# Design review: a nanobody against a cyanobacterial nucleotidyl transferase domain protein

The starting design is a 119-residue nanobody (VHH) that sits across a helix and neighbouring strand of its target, a polymerase nucleotidyl transferase domain-containing protein from Cyanophyceae.

Target: MLNQPISTVLTQVQQKLKQLYGEQLEKLILYGSQARGTAQPDSDIDILIVLKDVFNYSQESEKISQLIADLCLEYNVLISCAFANSEQLENYDSGFFGNVRKDGLVI

Starting design: ELQLVESGGGLVQAGGSLTVSCAASGFTFDNYIAGWSRQAPGKERELVAAISIGGTATYADTVKGRFTISRDNAKNTLYLQMNSLKPEDTAMYYCAKLPFAPGRSPKYWGQGTQVTVSG

Here is the predicted structure of the unmutated complex.
């Protein structure tokens, strides 16, 4: 079974996370090889979930865990998620956030 | 330093049962989505089961009702119990985890464990 086009998976991720987070969701950013256009057929889908307010990383990870597992099974893909708020995304001096600002695609 | 080691594969007749396991070191499973995938020669890798951080299992339609994923956090081990095995289940079975961390998203596959279903 071939994987679904990435655009279909991203649409589902966006819809499900928007339903879960509502106004708390600032934006979603695709990063990594998918965003750079260098992905192989078995590459992960890397998503940064940007929340408006302070958050607890473990609590948010648990909150989305079943939704992400379900999408991974449904589409035969691996979806990896990370969390940040807008201040971290815009202002943190790190290699990760620097690469996201450079290469990331808002979805 | 981080390792996933699958074991428990073997030869089994159609209709039989087998449990494969995945021992983790260098991290603990309890804060990750964990899963099992399989790959037969000439085929794409297929994710067959996953277990959420909260412990809820999800299955591909091809194995639903026959396979059970579970996790033993005390032993840091992931299991896949496979019942009513069919020749089509013949594959190398791999375990993986999905990290939730800024800056890194490594998934890990071990060396795999071969399951061969005859008949």
């Amino acid at each position: 079974m071939l994987n679904q086009p990435i655009s279909t998976v991203l649409t589902q991720v966006q819809q499900k996370l928007k339903q879960l987070y509502g106004e708390q969701l600032e934006k979603l950013i695709l990063y990594g090889s998918q965003a750079r256009g260098t992905a192989q057929p078995d590459s992960d889908i890397d998503i940064l979930i940007v929340l408006k307010d302070v958050f607890n990383y473990s609590q948010e990870s648990e909150k989305i865990s079943q939704l992400i597992a379900d999408l991974c099974l449904e589409y035969n893909v691996l979806i990896s998620c990370a969390f940040a708020n807008s201040e971290q995304l815009e202002n943190y001096d790190s290699g990760f956030f620097g690469n996201v600002r450079k290469d990331g695609l808002v979805i | 330093e981080l390792q996933l080691v699958e074991s428990g594969g073997g030869l089994v007749q159609a209709g039989g049962s087998l449990t494969v396991s995945c021992a983790a070191s260098g991290f603990t499973f309890d804060n990750y989505i964990a899963g099992w995938s399989r790959q037969a020669p000439g085929k794409e890798r297929e994710l067959v089961a996953a277990i959420s951080i909260g412990g809820t299992a999800t299955y591909a339609d091809t194995v639903k009702g026959r396979f059970t994923i579970s996790r033993d956090n005390a032993k840091n081990t992931l299991y896949l119990q496979m019942n009513s095995l069919k020749p089509e289940d013949t594959a190398m079975y791999y375990c993986a985890k999905l990290p939730f961390a800024p800056g890194r998203s490594p998934k890990y596959w071990g060396q795999g464990t071969q399951v061969t279903v005859s008949g």

Numbering is sequential along each chain, not by an antibody scheme, and residues are the binder's unless marked as the target's. CDR1 and CDR2 rest on the helical stretch from target Ser61 to Leu73, while framework Arg45 and Leu47 hydrogen-bond through their backbones to target Asn76. CDR3 reaches target Leu78 and Cys81 and the aromatic target residues Tyr57 and Phe96.

All structures and binding outcomes here are computed predictions, not measurements.

## Design 1: p.Ile53Ser + p.Gly54Lys + p.Thr58Ile

This design ranks far worse than the start, which remains the baseline. It cannot be placed reliably, so its contacts are unknown. Plausible costs are Ile53's packing against the helix and the Thr58 hydroxyl that bonds to target Gln66 and Asp70.

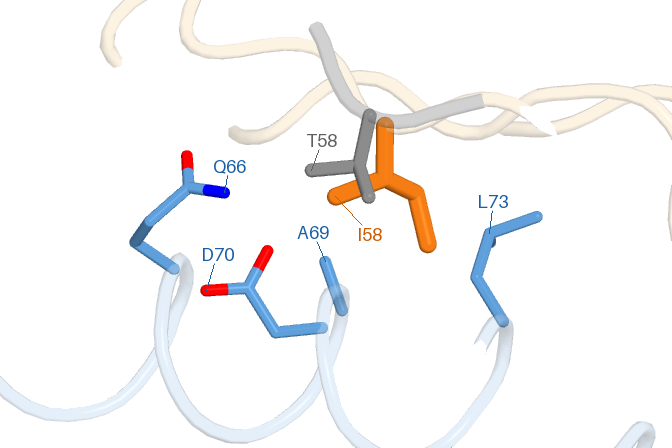
p.Thr58Ile overlaid on the earlier pose, old side chain gray and new orange, with target Gln66, Asp70 and Leu73 in blue. Only one of the repeated predictions is pictured each time, with dashes for its possible hydrogen bonds; the discussion ignores those that don't recur across predictions.

## Design 2: p.Ile33Val + p.Ser52Thr + p.Ala101Glu

The combination ranks far worse. The shorter Val33 no longer reaches target Ile68, Thr52 lacks serine's hydrogen bond to target Gln66, and Glu101 gives up a backbone bond to target Tyr57.

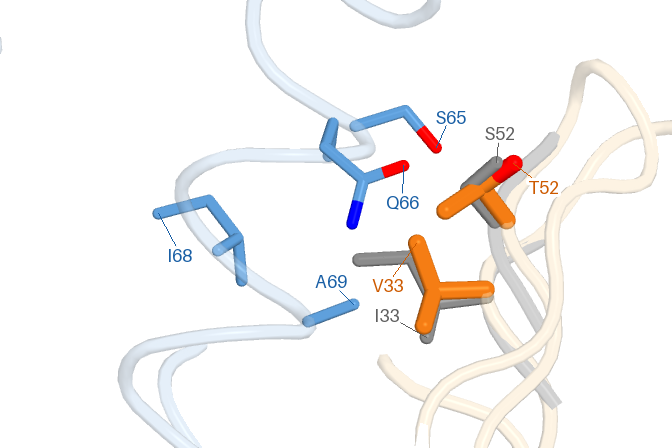
p.Ser52Thr and p.Ile33Val beside target Ser65, Gln66, Ile68 and Ala69.

## Design 3: p.Leu98Ile + p.Ala101Gly

This pair ranks better and becomes the baseline. Ile98 keeps leucine's contact with target Leu78. Gly101 trades the bond to target Tyr57 for a backbone-to-backbone hydrogen bond with target Cys81, suggesting that losing the methyl lets CDR3 approach the strand.

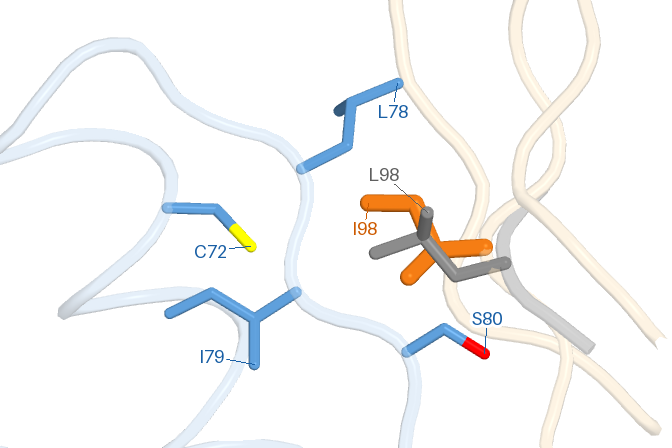
p.Leu98Ile among target Cys72, Leu78, Ile79 and Ser80.

## Design 4: p.Thr58Lys + p.Pro99Asn

The result ranks worse. Lys58 replaces a hydrogen bond to target Asp70 with a salt bridge, and Asn99 pairs with the backbone of target Cys81, where proline bonds to target Ser80. These reasonable-looking contacts do not explain the drop.

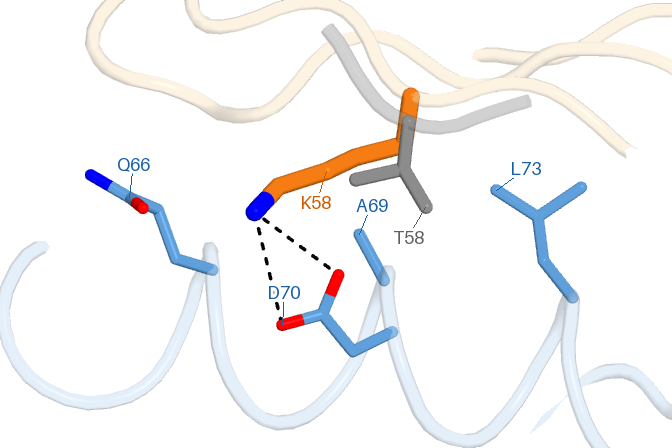
p.Thr58Lys facing target Gln66, Asp70 and Leu73.

## Design 5: p.Pro99Asn + p.Phe100Val + p.Gly103Pro + p.Arg104Glu

Together these rank better, and all are carried forward. Pro103 settles against target Tyr57, Ala82, Phe96 and Phe97, a largely aromatic patch that glycine only grazes, and Glu104 also meets target Phe96. Val100 still contacts target Ser61 and Ile64, while Asn99 and Gly101 pair with the target backbone at Cys81, and Gly101 with target Phe83 too. The loop seems to fit more closely, though no single substitution can take the credit.

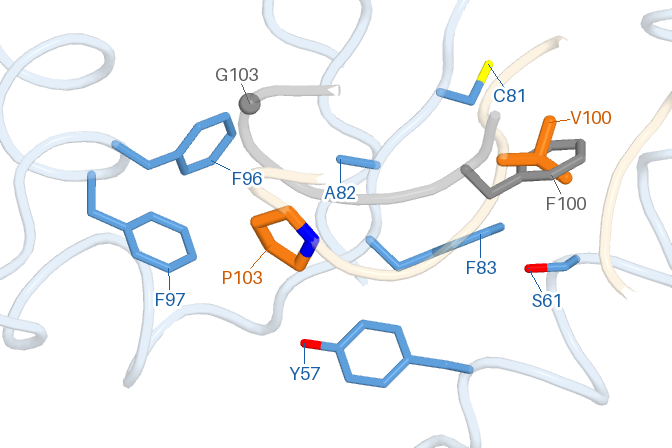
p.Phe100Val and p.Gly103Pro with target Tyr57, Ser61, Phe96 and Phe97.

## Design 6: p.Asn31Arg + p.Thr58Lys

The ranking is essentially unchanged, so design 5 stays the baseline. Neither residue at position 31 holds a contact. Lys58 forms a salt bridge with target Asp70, perhaps offset by the hydrogen bonds that positions 52 and 58 lose to target Gln66.

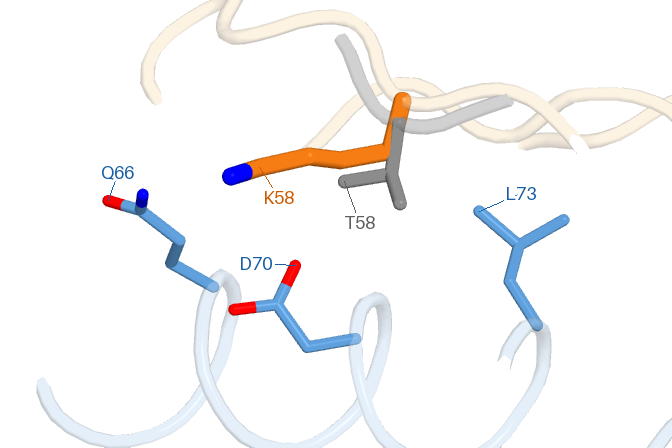
p.Thr58Lys near target Gln66, Asp70 and Leu73.

## Design 7: p.Ala50Val + p.Ile53Arg + p.Thr58Leu + p.Val100Leu

This set ranks worse. Val50 gains packing on target Ala69, Arg53 bonds to target Ser58, and Leu100 extends to target Ile68 and Cys81. Leu58, however, puts hydrocarbon beside target Asp70 in place of a hydrogen-bonding hydroxyl, which may outweigh those additions.

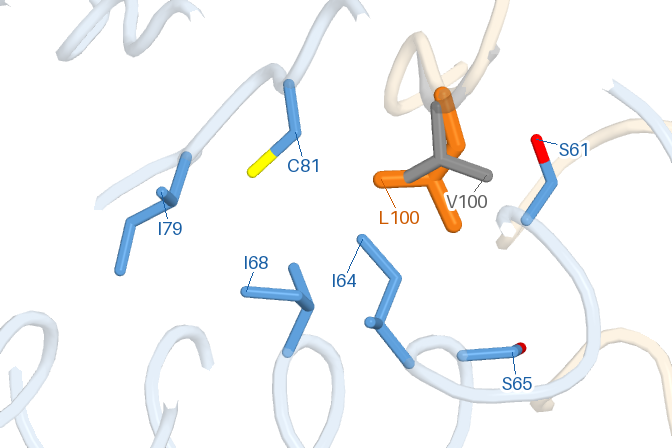
p.Val100Leu against target Ser61, Ile64, Ile68 and Cys81.

## Design 8: p.Gly54Leu + p.Tyr59Trp + p.Asn99Ala

Against the baseline, this ranks far worse. Leu54 gains contact with target Glu62, position 59 stays peripheral, and Ala99 retains the backbone bond to target Cys81. The contacts leave the loss unexplained.

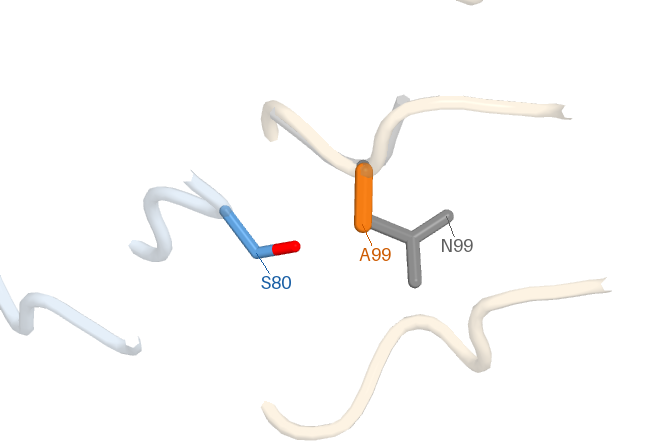
p.Asn99Ala next to target Ser80.

## Design 9: p.Val100Phe + p.Pro102Tyr

These aromatic substitutions rank far worse. Phe100 touches more of the helix but loses valine's backbone bond to target Ser61, and Tyr102 abandons proline's contact with target Tyr57. Pro103 also leaves target Ala82, suggesting a displaced loop.

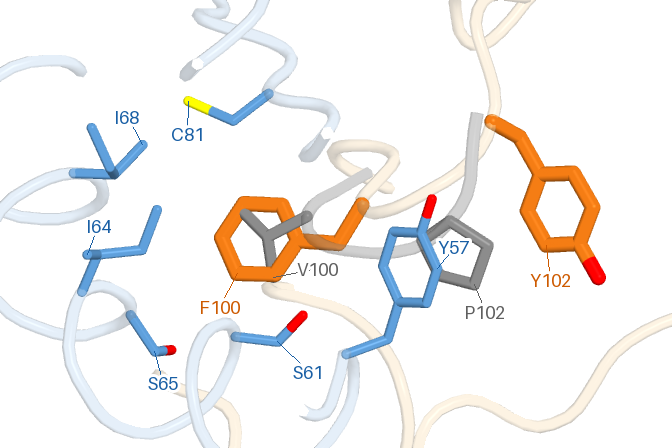
p.Val100Phe and p.Pro102Tyr with target Tyr57, Ser61 and Ile64.

## Design 10: p.Ile33Phe + p.Asn99Phe + p.Gly101Ile

The design ranks far worse. Backbone pairing with target Cys81 and Phe83 disappears, and Phe33 loses isoleucine's contacts with target Ser65 and Ile68. The added bulk probably holds CDR3 off the strand.

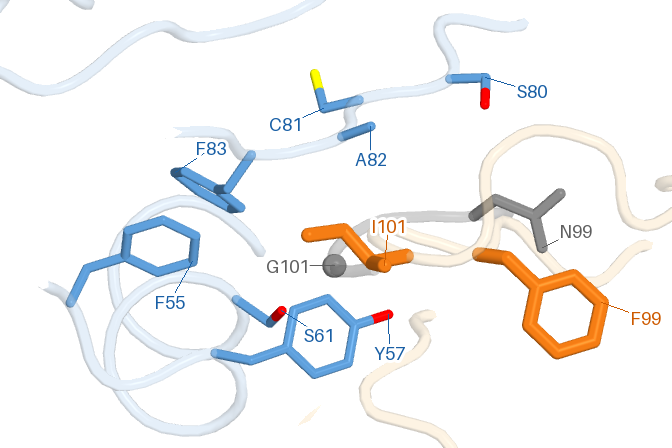
p.Gly101Ile and p.Asn99Phe beside target Tyr57, Cys81 and Phe83.

## Design 11: p.Ser52Ile + p.Gly101Leu

This pair also ranks far worse. Ile52 has no hydroxyl to offer target Gln66, and Leu101 loses glycine's backbone bonds to target Ser61, Cys81 and Phe83. There appears to be little room for a side chain at 101.

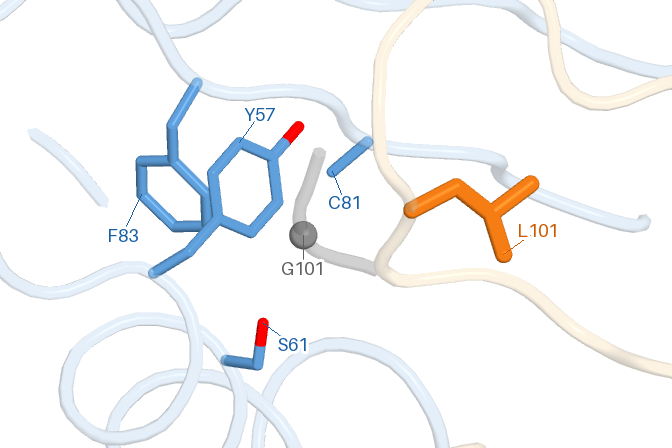
p.Gly101Leu among target Tyr57, Ser61, Cys81 and Phe83.

## Design 12: p.Ala34Met + p.Gly54Asp + p.Thr58Lys

This combination ranks better and replaces design 5 as the baseline. Asp54 and Thr56 gain hydrogen bonds to target Gln66 as positions 52 and 58 lose theirs, and Lys58 forms a salt bridge with target Asp70. Lysine may pay off here because the glutamine finds other partners. Met34 has no stable target contact, though an indirect contribution is possible.

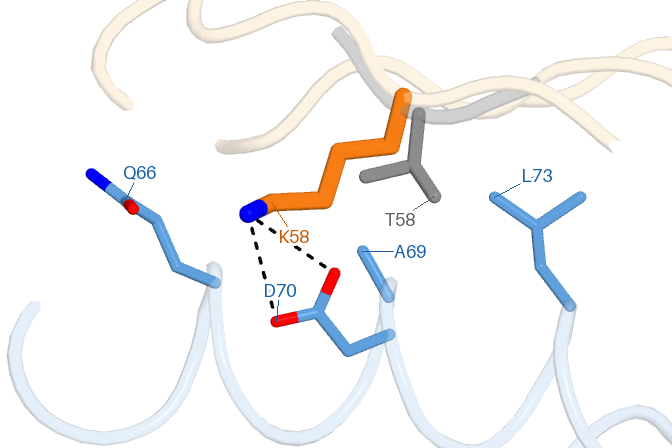
p.Thr58Lys with target Gln66, Ala69, Asp70 and Leu73.

## Design 13: p.Gly101Leu + p.Pro102Met

The pair ranks far worse than the new baseline. Met102 preserves contact with target Tyr57. Leu101 keeps the bond to target Cys81 but loses those to target Ser61 and Phe83, making it the likelier cause.

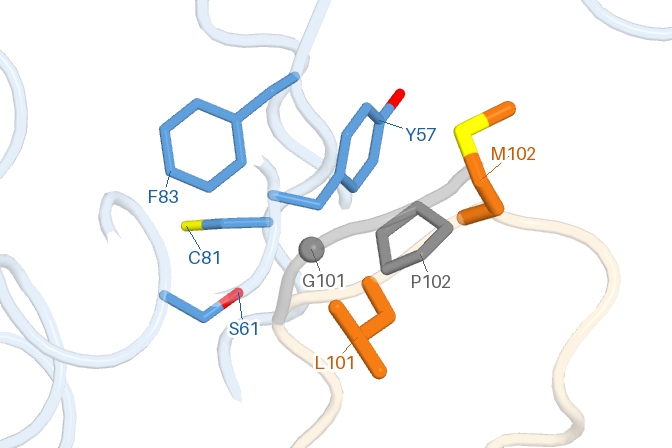
p.Gly101Leu and p.Pro102Met near target Tyr57, Ser61, Cys81 and Phe83.

## Design 14: p.Met34Ala + p.Lys58Thr + p.Val100Phe

These returns to starting residues rank far worse. Thr58 recovers its hydrogen bonds but gives up the salt bridge, and Asp54 and Thr56 stop bonding to target Gln66. Phe100 again covers more helix than valine without rescuing the design.

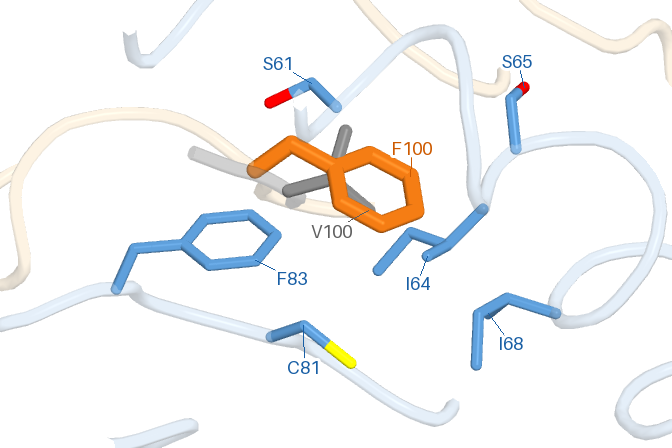
p.Val100Phe against target Ser61, Ile64, Ile68 and Cys81.

## Design 15: p.Val100Leu + p.Gly101Ala

This design ranks far worse. Leu100 shifts from the helix to target Cys81, Ala101 loses all of glycine's bonds, and Pro103 leaves most of its patch. Even modest enlargement of this pair seems to unseat the loop.

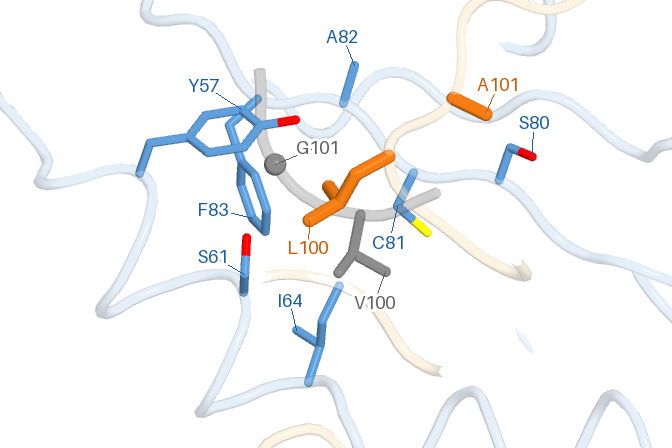
p.Val100Leu and p.Gly101Ala with target Ser61, Ile64, Cys81 and Phe83.

## Design 16: p.Thr56Glu + p.Ile98Thr

Together these rank far worse. Glu56 maintains the bond to target Gln66, whereas the smaller, polar Thr98 loses isoleucine's packing with target Cys72 and Leu78. That lost hydrophobic contact is the more evident explanation.

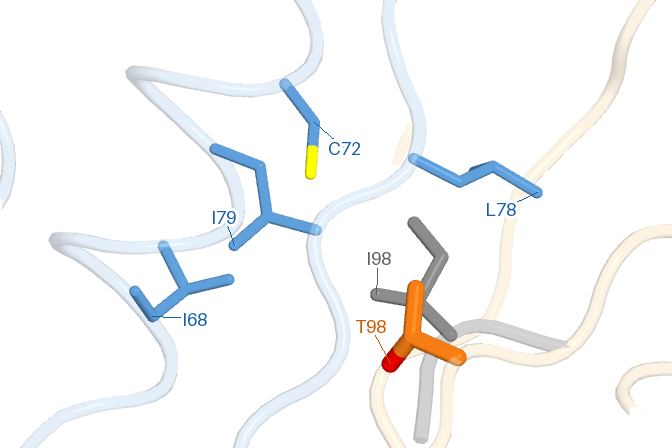
p.Ile98Thr beside target Ile68, Cys72, Leu78 and Ile79.

## Design 17: p.Ser52Asn + p.Asp54Phe + p.Lys58Thr + p.Lys107Arg

The set ranks far worse. Asn52 and Thr58 take over bonding to target Gln66, while Phe54 lies against target Glu62. The salt bridge to target Asp70 goes, and Arg107 pairs with target Asp44 but no longer target Asp46, so poorer charge pairing may contribute.

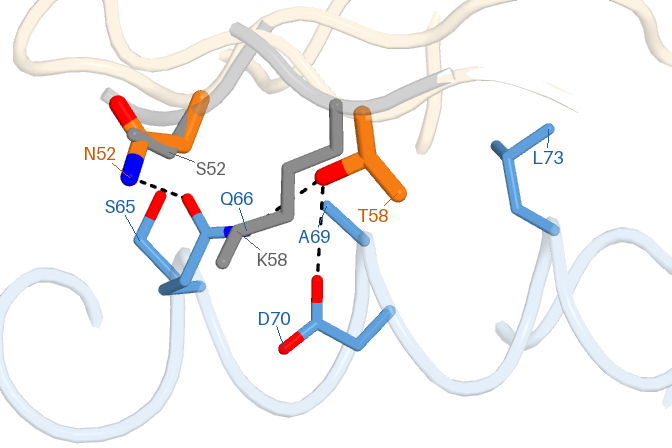
p.Lys58Thr and p.Ser52Asn facing target Ser65, Gln66 and Asp70.

## Design 18: p.Thr56Leu + p.Pro102Met

This ranks about level with the baseline and is not carried forward. Leu56 touches target Gln66 without threonine's hydrogen bond, and Met102 replaces proline against target Tyr57. This tolerance further implicates Leu101 in design 13.

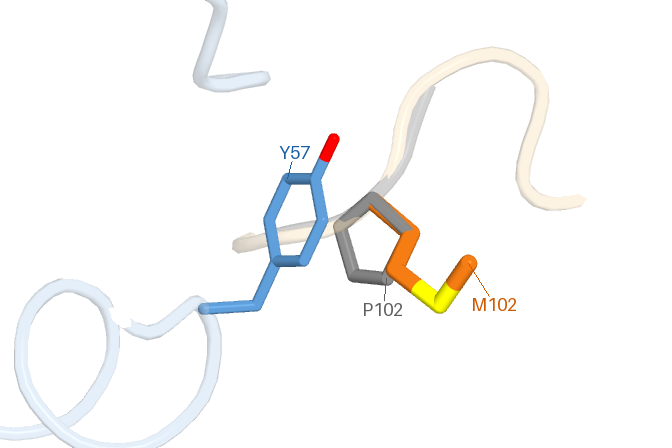
p.Pro102Met next to target Tyr57.

## Design 19: p.Ile53Thr + p.Asn99Leu + p.Gly101Glu

The combination ranks far worse. No dependable placement emerges, so any explanation is tentative: Thr53 may reduce packing on the helix, and Glu101 puts bulk and charge where glycine meets the strand.

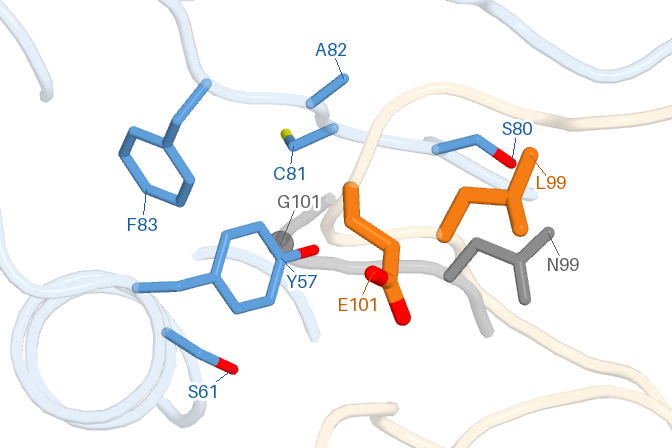
p.Gly101Glu and p.Asn99Leu with target Tyr57, Ser61, Cys81 and Phe83.

## The final design

Design 12 is the best overall and ranks far better than the start. It carries p.Ala34Met + p.Gly54Asp + p.Thr58Lys + p.Leu98Ile + p.Pro99Asn + p.Phe100Val + p.Ala101Gly + p.Gly103Pro + p.Arg104Glu.

Final sequence: ELQLVESGGGLVQAGGSLTVSCAASGFTFDNYIMGWSRQAPGKERELVAAISIDGTAKYADTVKGRFTISRDNAKNTLYLQMNSLKPEDTAMYYCAKINVGPPESPKYWGQGTQVTVSG

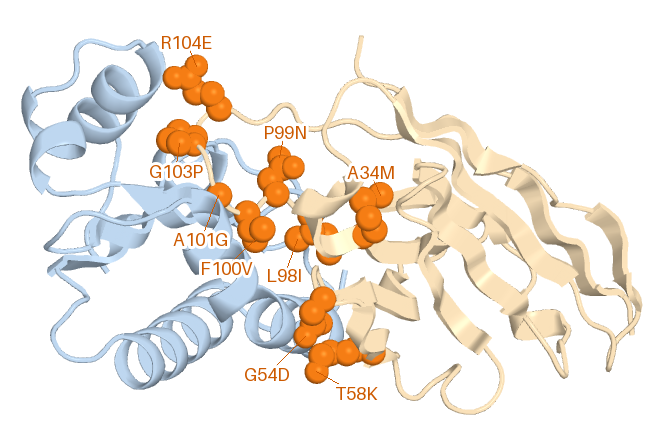
The final complex, target pale blue and binder pale orange, with side chains that differ from the start as orange spheres.

## What this target wants from a binder

Substitutions always come in groups here, so individual preferences are inferences. The predictions most consistently favor a CDR3 whose backbone, at Asn99 and Gly101, pairs with the target strand. Around it they favor hydrophobic Ile98 against target Cys72 and Leu78, compact Val100 against the helix, and Pro103 on the aromatic patch.

Along the helix, they favor aliphatic Ile33 and Ile53, with framework Leu47 covering target Cys72 and Leu73. Lys58 suits target Asp70 when accompanied by partners for target Gln66, such as Asp54, and Lys107 complements target Asp44 and Asp46. Arg31, Leu56 and Met102 appear tolerated.

The predictions argue against any side chain at 101, since every design replacing that glycine ranks far worse. They also disfavor leucine or phenylalanine at 100, threonine at 98, and leucine or isoleucine at 58. Extra contact from a larger side chain is no assurance of better predicted binding.